# Mutations in a minibinder against a Phyllobacterium PAS domain-containing protein

A leucine on a β-strand lay at the center of the modelled binding site on the target, a PAS domain-containing protein from Phyllobacterium. A 73-residue minibinder paired with its backbone and covered its side chain. All structures and effects on binding described here came from computation rather than experiment.

Target sequence: MRHDDIGRLFAYWDRLRGPRAAPERREIVPAALGARLPETFILQSSGSGEPRFRLAGTRICAIYGKELGRQPFASLWQPKDRNSILRLVKNCMTSKTAVQIDCEGRSARGRKTLFKFVLLPLASEANERHLMGIITVVGRPFWLESDAIVENHIQTVSLVDPRQTRHETDLGIAPEAAVPPSASRALVSRKVGHLRVIEGGRIKS

Starting binder sequence: MEDDFEEYTVNFDELEKFFSSVKSGSLSFDLKKLIGKDEDYEHQKRMIVKFAMLLDGDEKFAEKIKKYFEKEQ

A model of the two together, with the target as the first chain:
């Protein structure tokens, strides 16, 4: 099962921000999250402080078997992953980059399940940074929420880039009109190398 | 329901091994473990540079990764 729910969440976030780097927290409408609200969380970082749960949906608290308010986000991860998680989240918040983390959750009784964490940065306020996160459980293990998850183990990290080529225009070559993104990873690279093609609608050198 | 975005996924352990190899100056990392035979090899390289910024936060390291890719060619 590919990640159509994840794609919809990124599309919602991307549409909401428009030309800005990220939407404001207040623009996120709980009704738009719908049935995913119990799997949603907010991280907050004040000043140089470590990202902590400002809010955590009820299902997330049940999965980890504890209240998560004010807990460090990195504390959910195995010791060897914590420094990377800390930097990843803080840098996602500052650069306004959307990220997905695939991980394995491991329970106190040694059971395992897969999670997908989607991290969607929010606009910064004064001395505070925010990020909205959503957790998707892969499958429906019968023991989840009864046998608490005690640590996450990172498997993969994904950068999620809207097919609007905003970041690619920073490569030092003037951008041209985007081609349809789905056909076009090579075209995005070649768009940098094929800028001459777009001028006047004909091939030019 | 939306196919309007791109996603670049890396194995985290292999990414960390690659970064460690670059920091140590080792020449023996097998890039095939990190960069697949995809349609857009140059785009994957750019995304790995973005990962370097996200995980390390240091423009000097990101530039070192760029130079590694230039030397590899």
């Amino acid at each position: 099962m590919r990640h159509d729910d994840i794609g919809r969440l990124f599309a919602y976030w991307d549409r909401l921000r428009g030309p800005r780097a990220a939407p404001e927290r207040r623009e996120i409408v709980p009704a738009a999250l719908g049935a995913r609200l119990p799997e949603t969380f907010i991280l907050q970082s004040s000043g140089s402080g470590e990202p902590r749960f400002r809010l955590a949906g009820t299902r997330i608290c049940a999965i980890y078997g504890k209240e998560l308010g004010r807990q460090p986000f990195a504390s959910l991860w195995q010791p060897k992953d914590r420094n990377s998680i800390l930097r990843l989240v803080k840098n996602c918040m500052t650069s306004k980059t959307a990220v997905q983390i695939d991980c394995e959750g491991r329970s106190a009784r040694g059971r395992k399940t897969l999670f997908k964490f989607v991290l969607l940065p929010l606009a910064s306020e004064a001395n505070e940074r925010h990020l909205m996160g959503i957790i998707t459980v892969v499958g429906r293990p019968f023991w989840l929420e009864s046998d608490a998850i005690v640590e996450n183990h990172i498997q993969t990290v994904s950068l999620v880039d809207p097919r609007q080529t905003r970041h690619e225009t920073d490569l030092g070559i003037a951008p041209e009109a985007a081609v349809p993104p789905s056909a076009s990873r090579a075209l995005v690279s070649r768009k940098v190398g094929h800028l001459r093609v777009i001028e006047g609608g004909r091939i030019k050198s | 329901m939306e196919d309007d975005f791109e996603e670049y996924t890396v194995n985290f352990d292999e990414l960390e091994k690659f970064f460690s190899s670059v920091k140590s100056g080792s020449l023996s990392f097998d890039l095939k473990k990190l960069i697949g035979k995809d349609e857009d090899y140059e785009h994957q390289k750019r995304m790995i540079v973005k990962f370097a910024m996200l995980l390390d936060g240091d423009e000097k390291f990101a530039e070192k990764i760029k130079k590694y890719f230039e030397k590899e060619q």

That leucine was target Leu159. Binder strand 1 ran along the target strand, with Glu6, Tyr8 and Val10 forming backbone hydrogen bonds to target Asp161, Leu159 and Val157. Binder helix 2 lay across this strand and the target helix carrying Leu88. Each mutant was compared with the working design, the best sequence up to that point.

## D40N

D40N is expected to leave binding about the same and was not kept. In a binder loop, Asp40 had only grazed target Arg185 and Ala186, and the neutral asparagine made no lasting contact. The binder shifted and its Asp13 lost a salt bridge to target Lys80, suggesting that this pair contributed little.

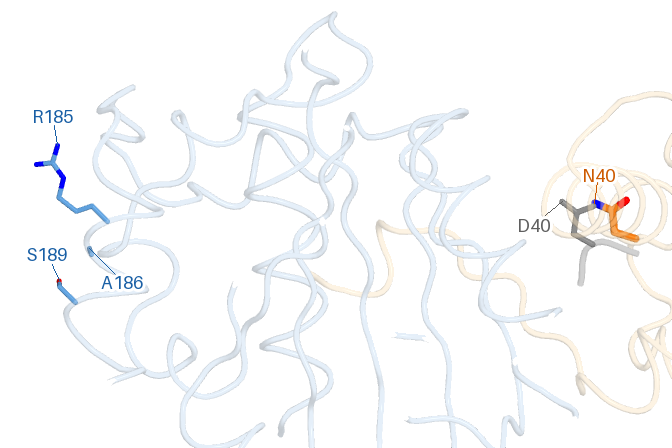
D40N, with the old side chain in gray, the new one in orange, and target Arg185, Ala186 and Ser189 in blue. Only one of the repeated predictions is pictured each time, with dashes for its possible hydrogen bonds; the text goes by what most predictions agree on, which may be fewer bonds.

## E2D

No appreciable effect is expected from E2D, so the starting sequence stayed. The mutation shortened an acidic side chain in the binder's N-terminal loop. Although the pose moved, neither residue engaged the target consistently.

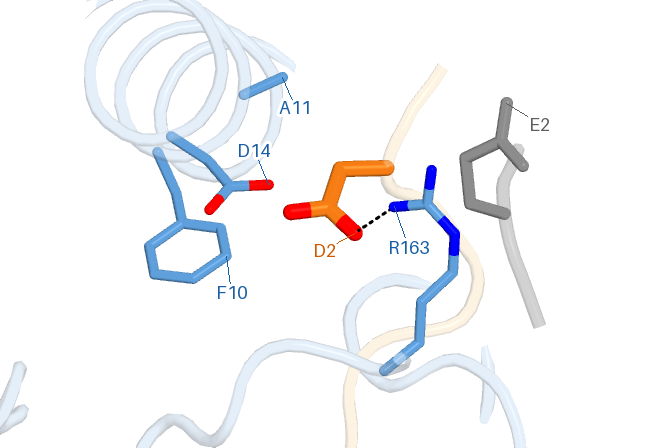
E2D near target Phe10, Ala11, Asp14 and Arg163, with the old binder superimposed on the new pose.

## F51W

F51W is expected to hurt binding and was discarded. Phe51, on binder helix 2, had rested against target Val157, Ser158 and Leu159. The mutant could not be placed reliably on the target. The larger indole may not have fitted between helix and strand.

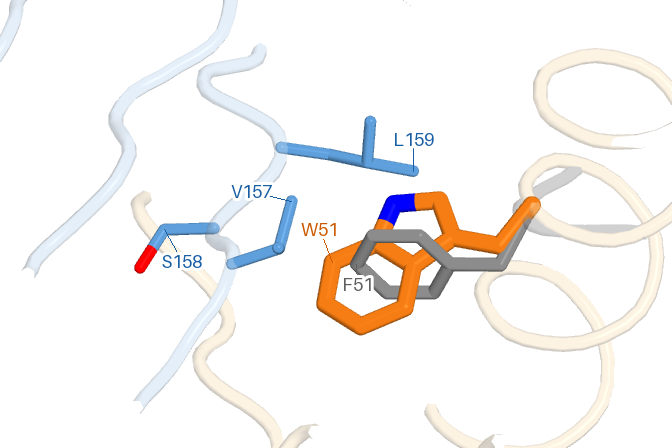
F51W overlaid on the earlier pose, with target Val157, Ser158 and Leu159.

## F51H

F51H, at the same position, is also expected to hurt. No dependable binding arrangement emerged. Histidine is smaller and more polar than phenylalanine, and probably covered target Val157 and Leu159 less well. The binder kept Phe51, where both size and hydrophobicity appeared to matter.

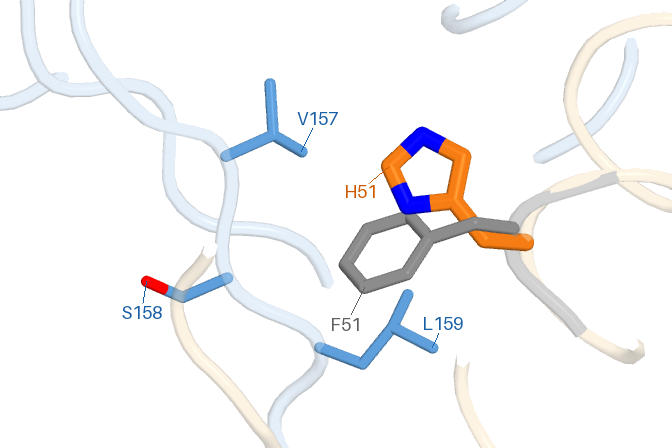
F51H overlaid on the earlier pose, beside target Val157, Ser158 and Leu159.

## M47E

The M47E mutation is expected to hurt binding and was dropped. Met47 of binder helix 2 had leaned on target Leu159, whereas the mutant's placement was uncertain. A carboxylate is costly to remove from water, which may have made it a poor neighbor for the leucine.

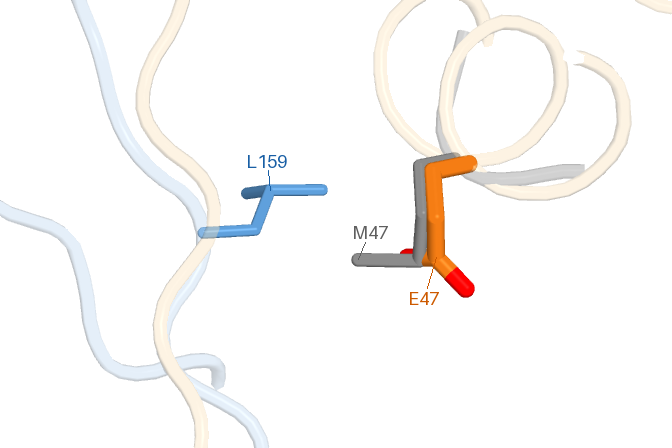
M47E and target Leu159, with the mutant placed on the earlier pose.

## Y8R

Y8R is expected to hurt, and the working design stood. Tyr8, in binder strand 1, had paired with the backbone of target Leu159, and the mutant gave no trustworthy complex. Arginine can form the same backbone bond, so that contact alone did not explain the result.

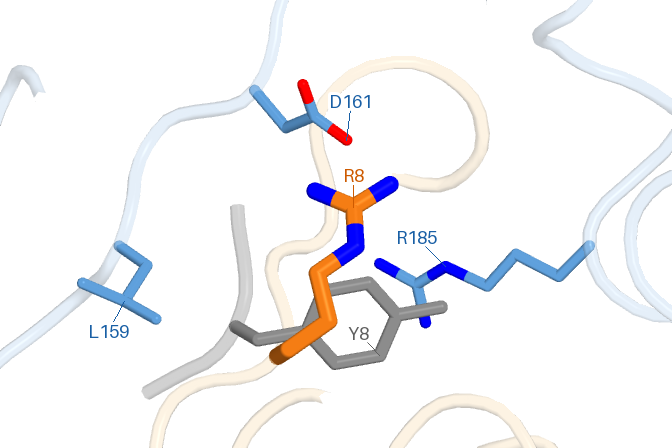
Y8R superimposed on the earlier pose, with target Leu159, Asp161 and Arg185.

## L54Y

Introducing L54Y is expected to hurt binding, so leucine was retained. From binder helix 2, Leu54 had nestled among target Leu88, Asn91, Cys92 and Leu159, and its backbone had hydrogen-bonded to Asn91. The mutant's position was unresolved. Tyrosine was plausibly too long and rigid for this junction of target helix and strand.

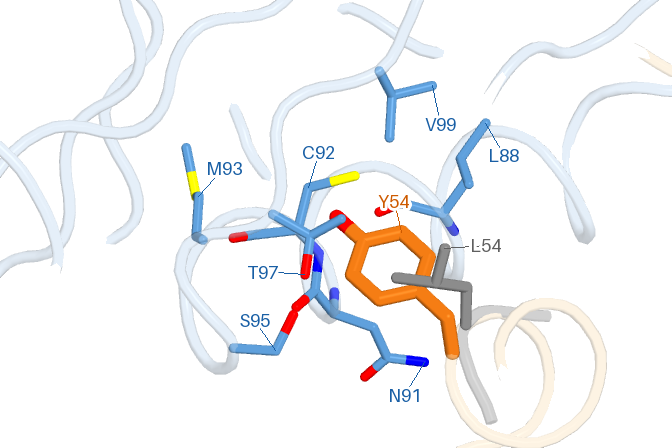
L54Y on the earlier pose, among target residues including Leu88, Asn91, Cys92 and Thr97.

## L55Q

L55Q is expected to hurt and was set aside. Leu55, on binder helix 2, had contacted target Leu88 and made a backbone hydrogen bond to target Arg87. With glutamine, the binder had no well-defined placement, perhaps because a polar amide could not replace the leucine-to-leucine contact.

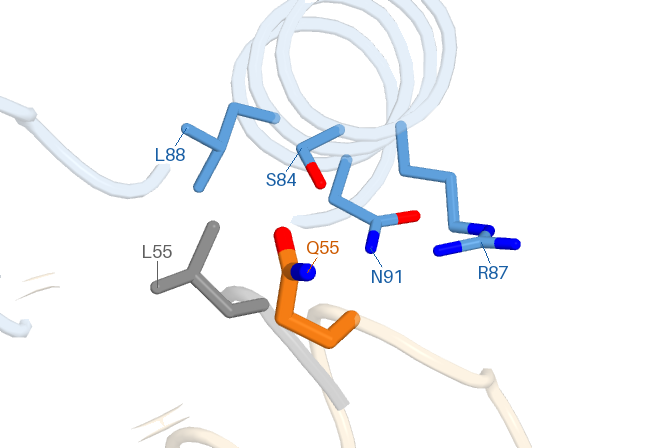
L55Q with target Ser84, Arg87, Leu88 and Asn91.

## D56P

D56P is expected neither to help nor to hurt, and was not adopted. Asp56 of binder helix 2 had brushed target Arg87, and proline made a backbone hydrogen bond to it. In the shifted pose, binder Asp4 and Phe5 reached target His194 and Gly193, respectively. Binder Asp13 lost target Lys80 and binder Met47 lost target Leu159, so gains and losses may have cancelled.

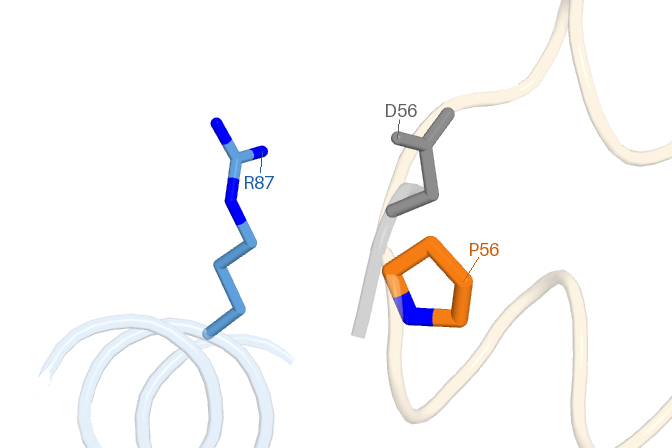
D56P beside target Arg87.

## E6R

E6R is expected to help binding greatly, and this mutant became the working design. In binder strand 1, Arg6 kept the backbone hydrogen bond that glutamate had made with target Asp161. The pose adjusted, and binder His43 gained both a hydrogen bond and packing with the same aspartate.

Charge offered a likely explanation. Strand pairing had held two acidic residues together, and arginine would turn their repulsion into attraction. The new histidine contacts may have added to the gain.

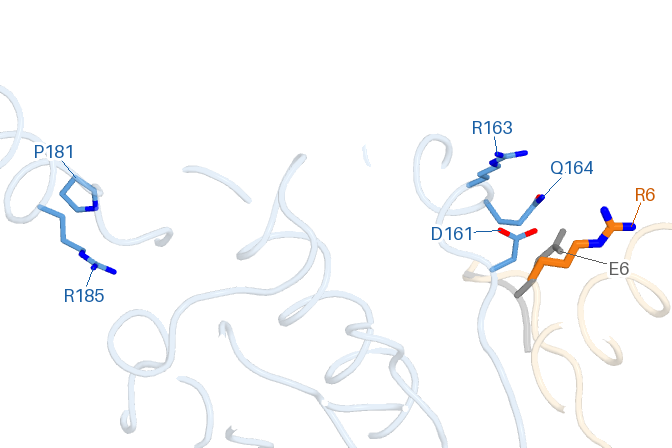
E6R with target Asp161, Arg163, Gln164, Pro181 and Arg185.

## E7K

Added to E6R, E7K is expected to make little difference and was not carried forward. Glu7 of binder strand 1 had lain against target Ser158, and lysine reached target Val160 as well. The binder moved, and its His43 stopped packing against target Asp161. Positive charge thus did not seem to be rewarded everywhere along the strand.

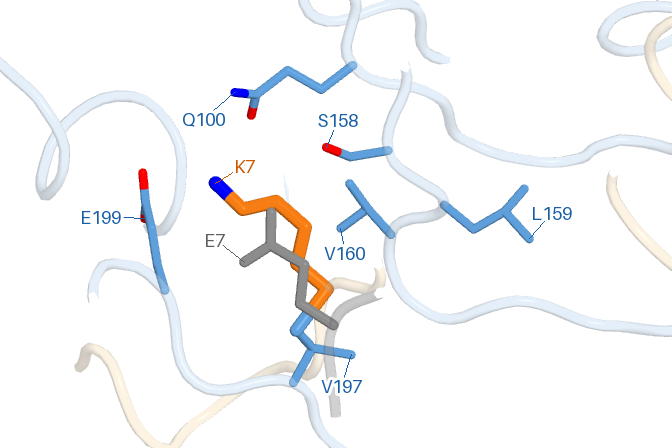
E7K near target residues including Ser158, Leu159 and Val160, with the old binder overlaid on the new pose.

## H43F

H43F is expected to help by a large margin, and it joined E6R in the working design. On binder helix 2, phenylalanine gave up histidine's hydrogen bond to target Asp161 but still pressed against that residue. Binder Leu55 also lost its backbone hydrogen bond to target Arg87.

These contact changes did not account for the gain. One possibility was that a nonpolar ring was easier to bury than an imidazole, outweighing the lost bonds.

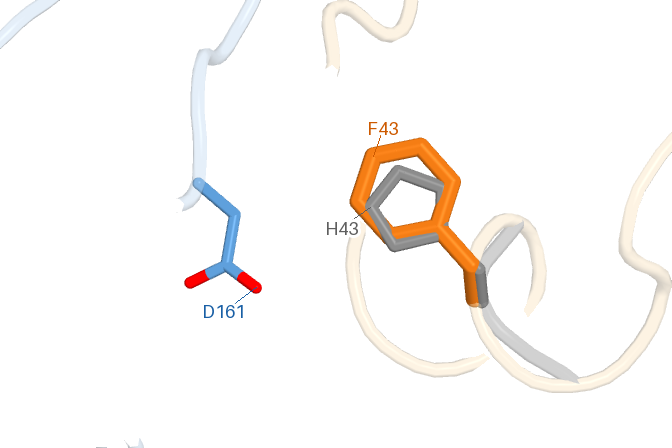
H43F and target Asp161, with the old binder superimposed on the new pose.

## Y8L

In the double mutant, Y8L is expected to hurt, so tyrosine stayed. Binder Leu8 preserved the backbone bond to target Leu159, but the pose changed. Binder Glu7 and Lys50 lost their packing against target Ser158 and Leu159, respectively, while binder Asp4 gained a salt bridge to target Arg163. Together with Y8R, this suggested that the tyrosine side chain helped seat the binder in a way that neither arginine nor leucine could.

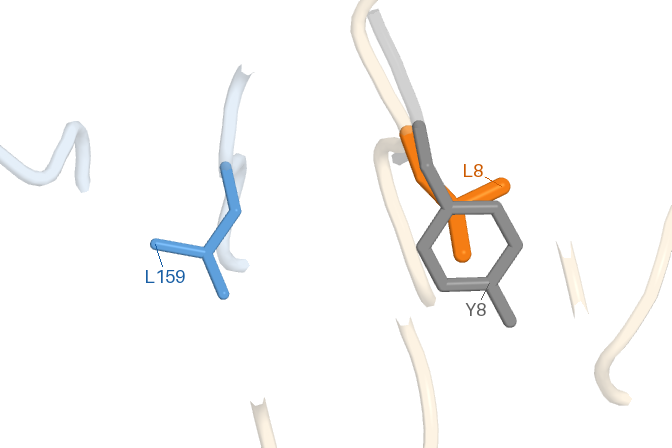
Y8L and target Leu159, with the old binder overlaid on the new pose.

## D4K

Binding is expected to be essentially unchanged by D4K, which was not retained. Asp4, in the binder's N-terminal loop, had only skimmed target Asp161, Pro162 and Arg163. Lysine formed a backbone-to-backbone hydrogen bond with Arg163, and side-chain charge appeared unimportant here.

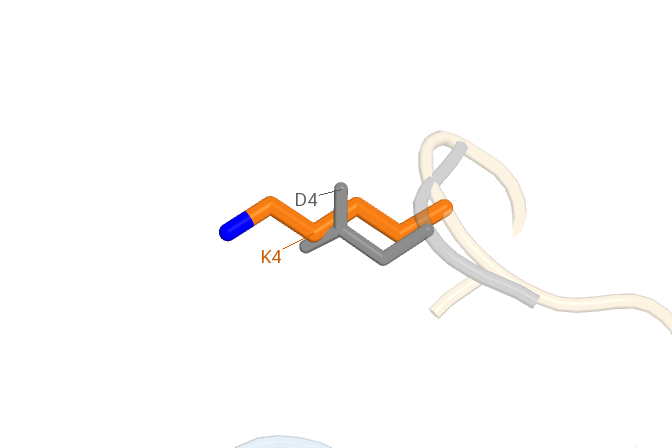
D4K, with the old binder superimposed on the new pose and no target residue near enough to draw.

## F5D

F5D is expected to hurt binding severely and was rejected. From the same binder loop, Phe5 had settled against target Phe10, Val160 and Pro162, whereas aspartate made only a glancing contact with target Thr165. The binder slid: its Arg6 and Phe43 left target Asp161 for Thr165, which its Met47 also touched, and its Leu54 lost target Cys92. The phenyl ring had probably anchored this end of the paired strand on a hydrophobic patch unsuited to a charge.

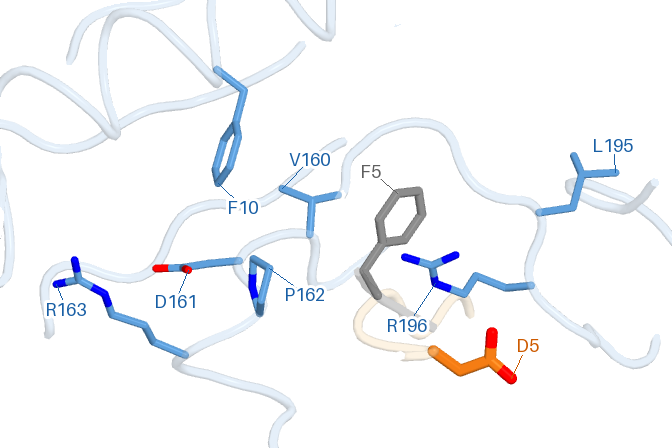
F5D with target residues including Phe10, Val160, Asp161 and Pro162.

## L54S

The L54S mutation is expected to hurt greatly, and it was not kept. In the working design, binder Leu54 had touched target Leu88, Asn91, Cys92, Thr97 and Leu159. No reliable complex was obtained with serine, which probably left this recess unfilled. Since tyrosine was also disfavored, the site appeared to prefer a medium-sized nonpolar side chain.

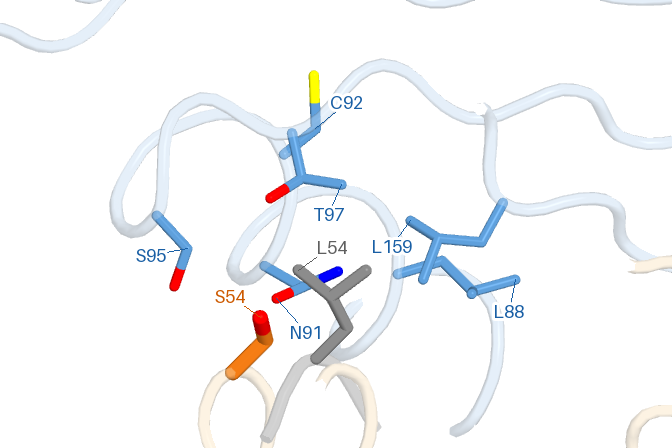
L54S with target Leu88, Asn91, Cys92, Ser95, Thr97 and Leu159.

## The E6R/H43F design

The best design overall carried E6R and H43F. It was predicted to bind far better than the starting sequence, and its interface was modelled with confidence.

Final binder sequence: MEDDFREYTVNFDELEKFFSSVKSGSLSFDLKKLIGKDEDYEFQKRMIVKFAMLLDGDEKFAEKIKKYFEKEQ

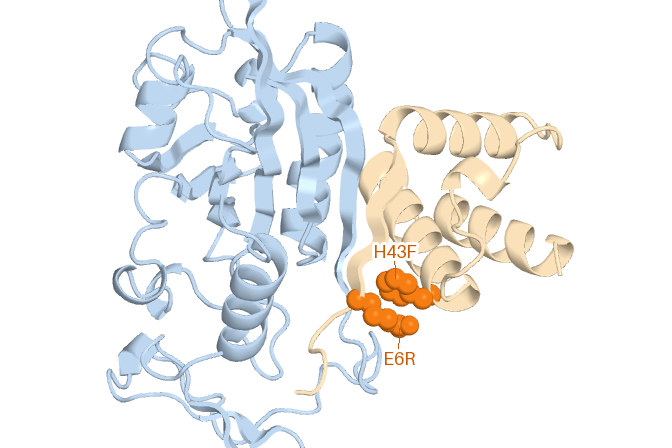
The final complex, with the target in pale blue, the binder in pale orange, and the E6R and H43F side chains as orange spheres.

## What the predictions favored

The predictions favored a binder that paired with the target backbone from Gln155 to Asp161, here through binder Phe12, Val10, Tyr8 and Arg6. Nonpolar side chains flanked this pairing. Binder Phe5 covered target Phe10, Val160 and Pro162, binder Met47 and Phe51 covered target Leu159, and binder Leu54 and Leu55 met target Leu88.

Around target Asp161, the preference was for a positive residue at binder position 6 and a nonpolar aromatic ring at position 43. In the final model, binder Arg6 and Arg46 both formed salt bridges with this aspartate, although Arg6 also lay near the like charge of target Arg163.

The mutations tried at binder positions 2, 4, 7, 40 and 56 made little predicted difference. The changes to avoid were polar or charged replacements at binder positions 5, 47, 51, 54 and 55, larger aromatic side chains at 51 and 54, and arginine or leucine in place of Tyr8.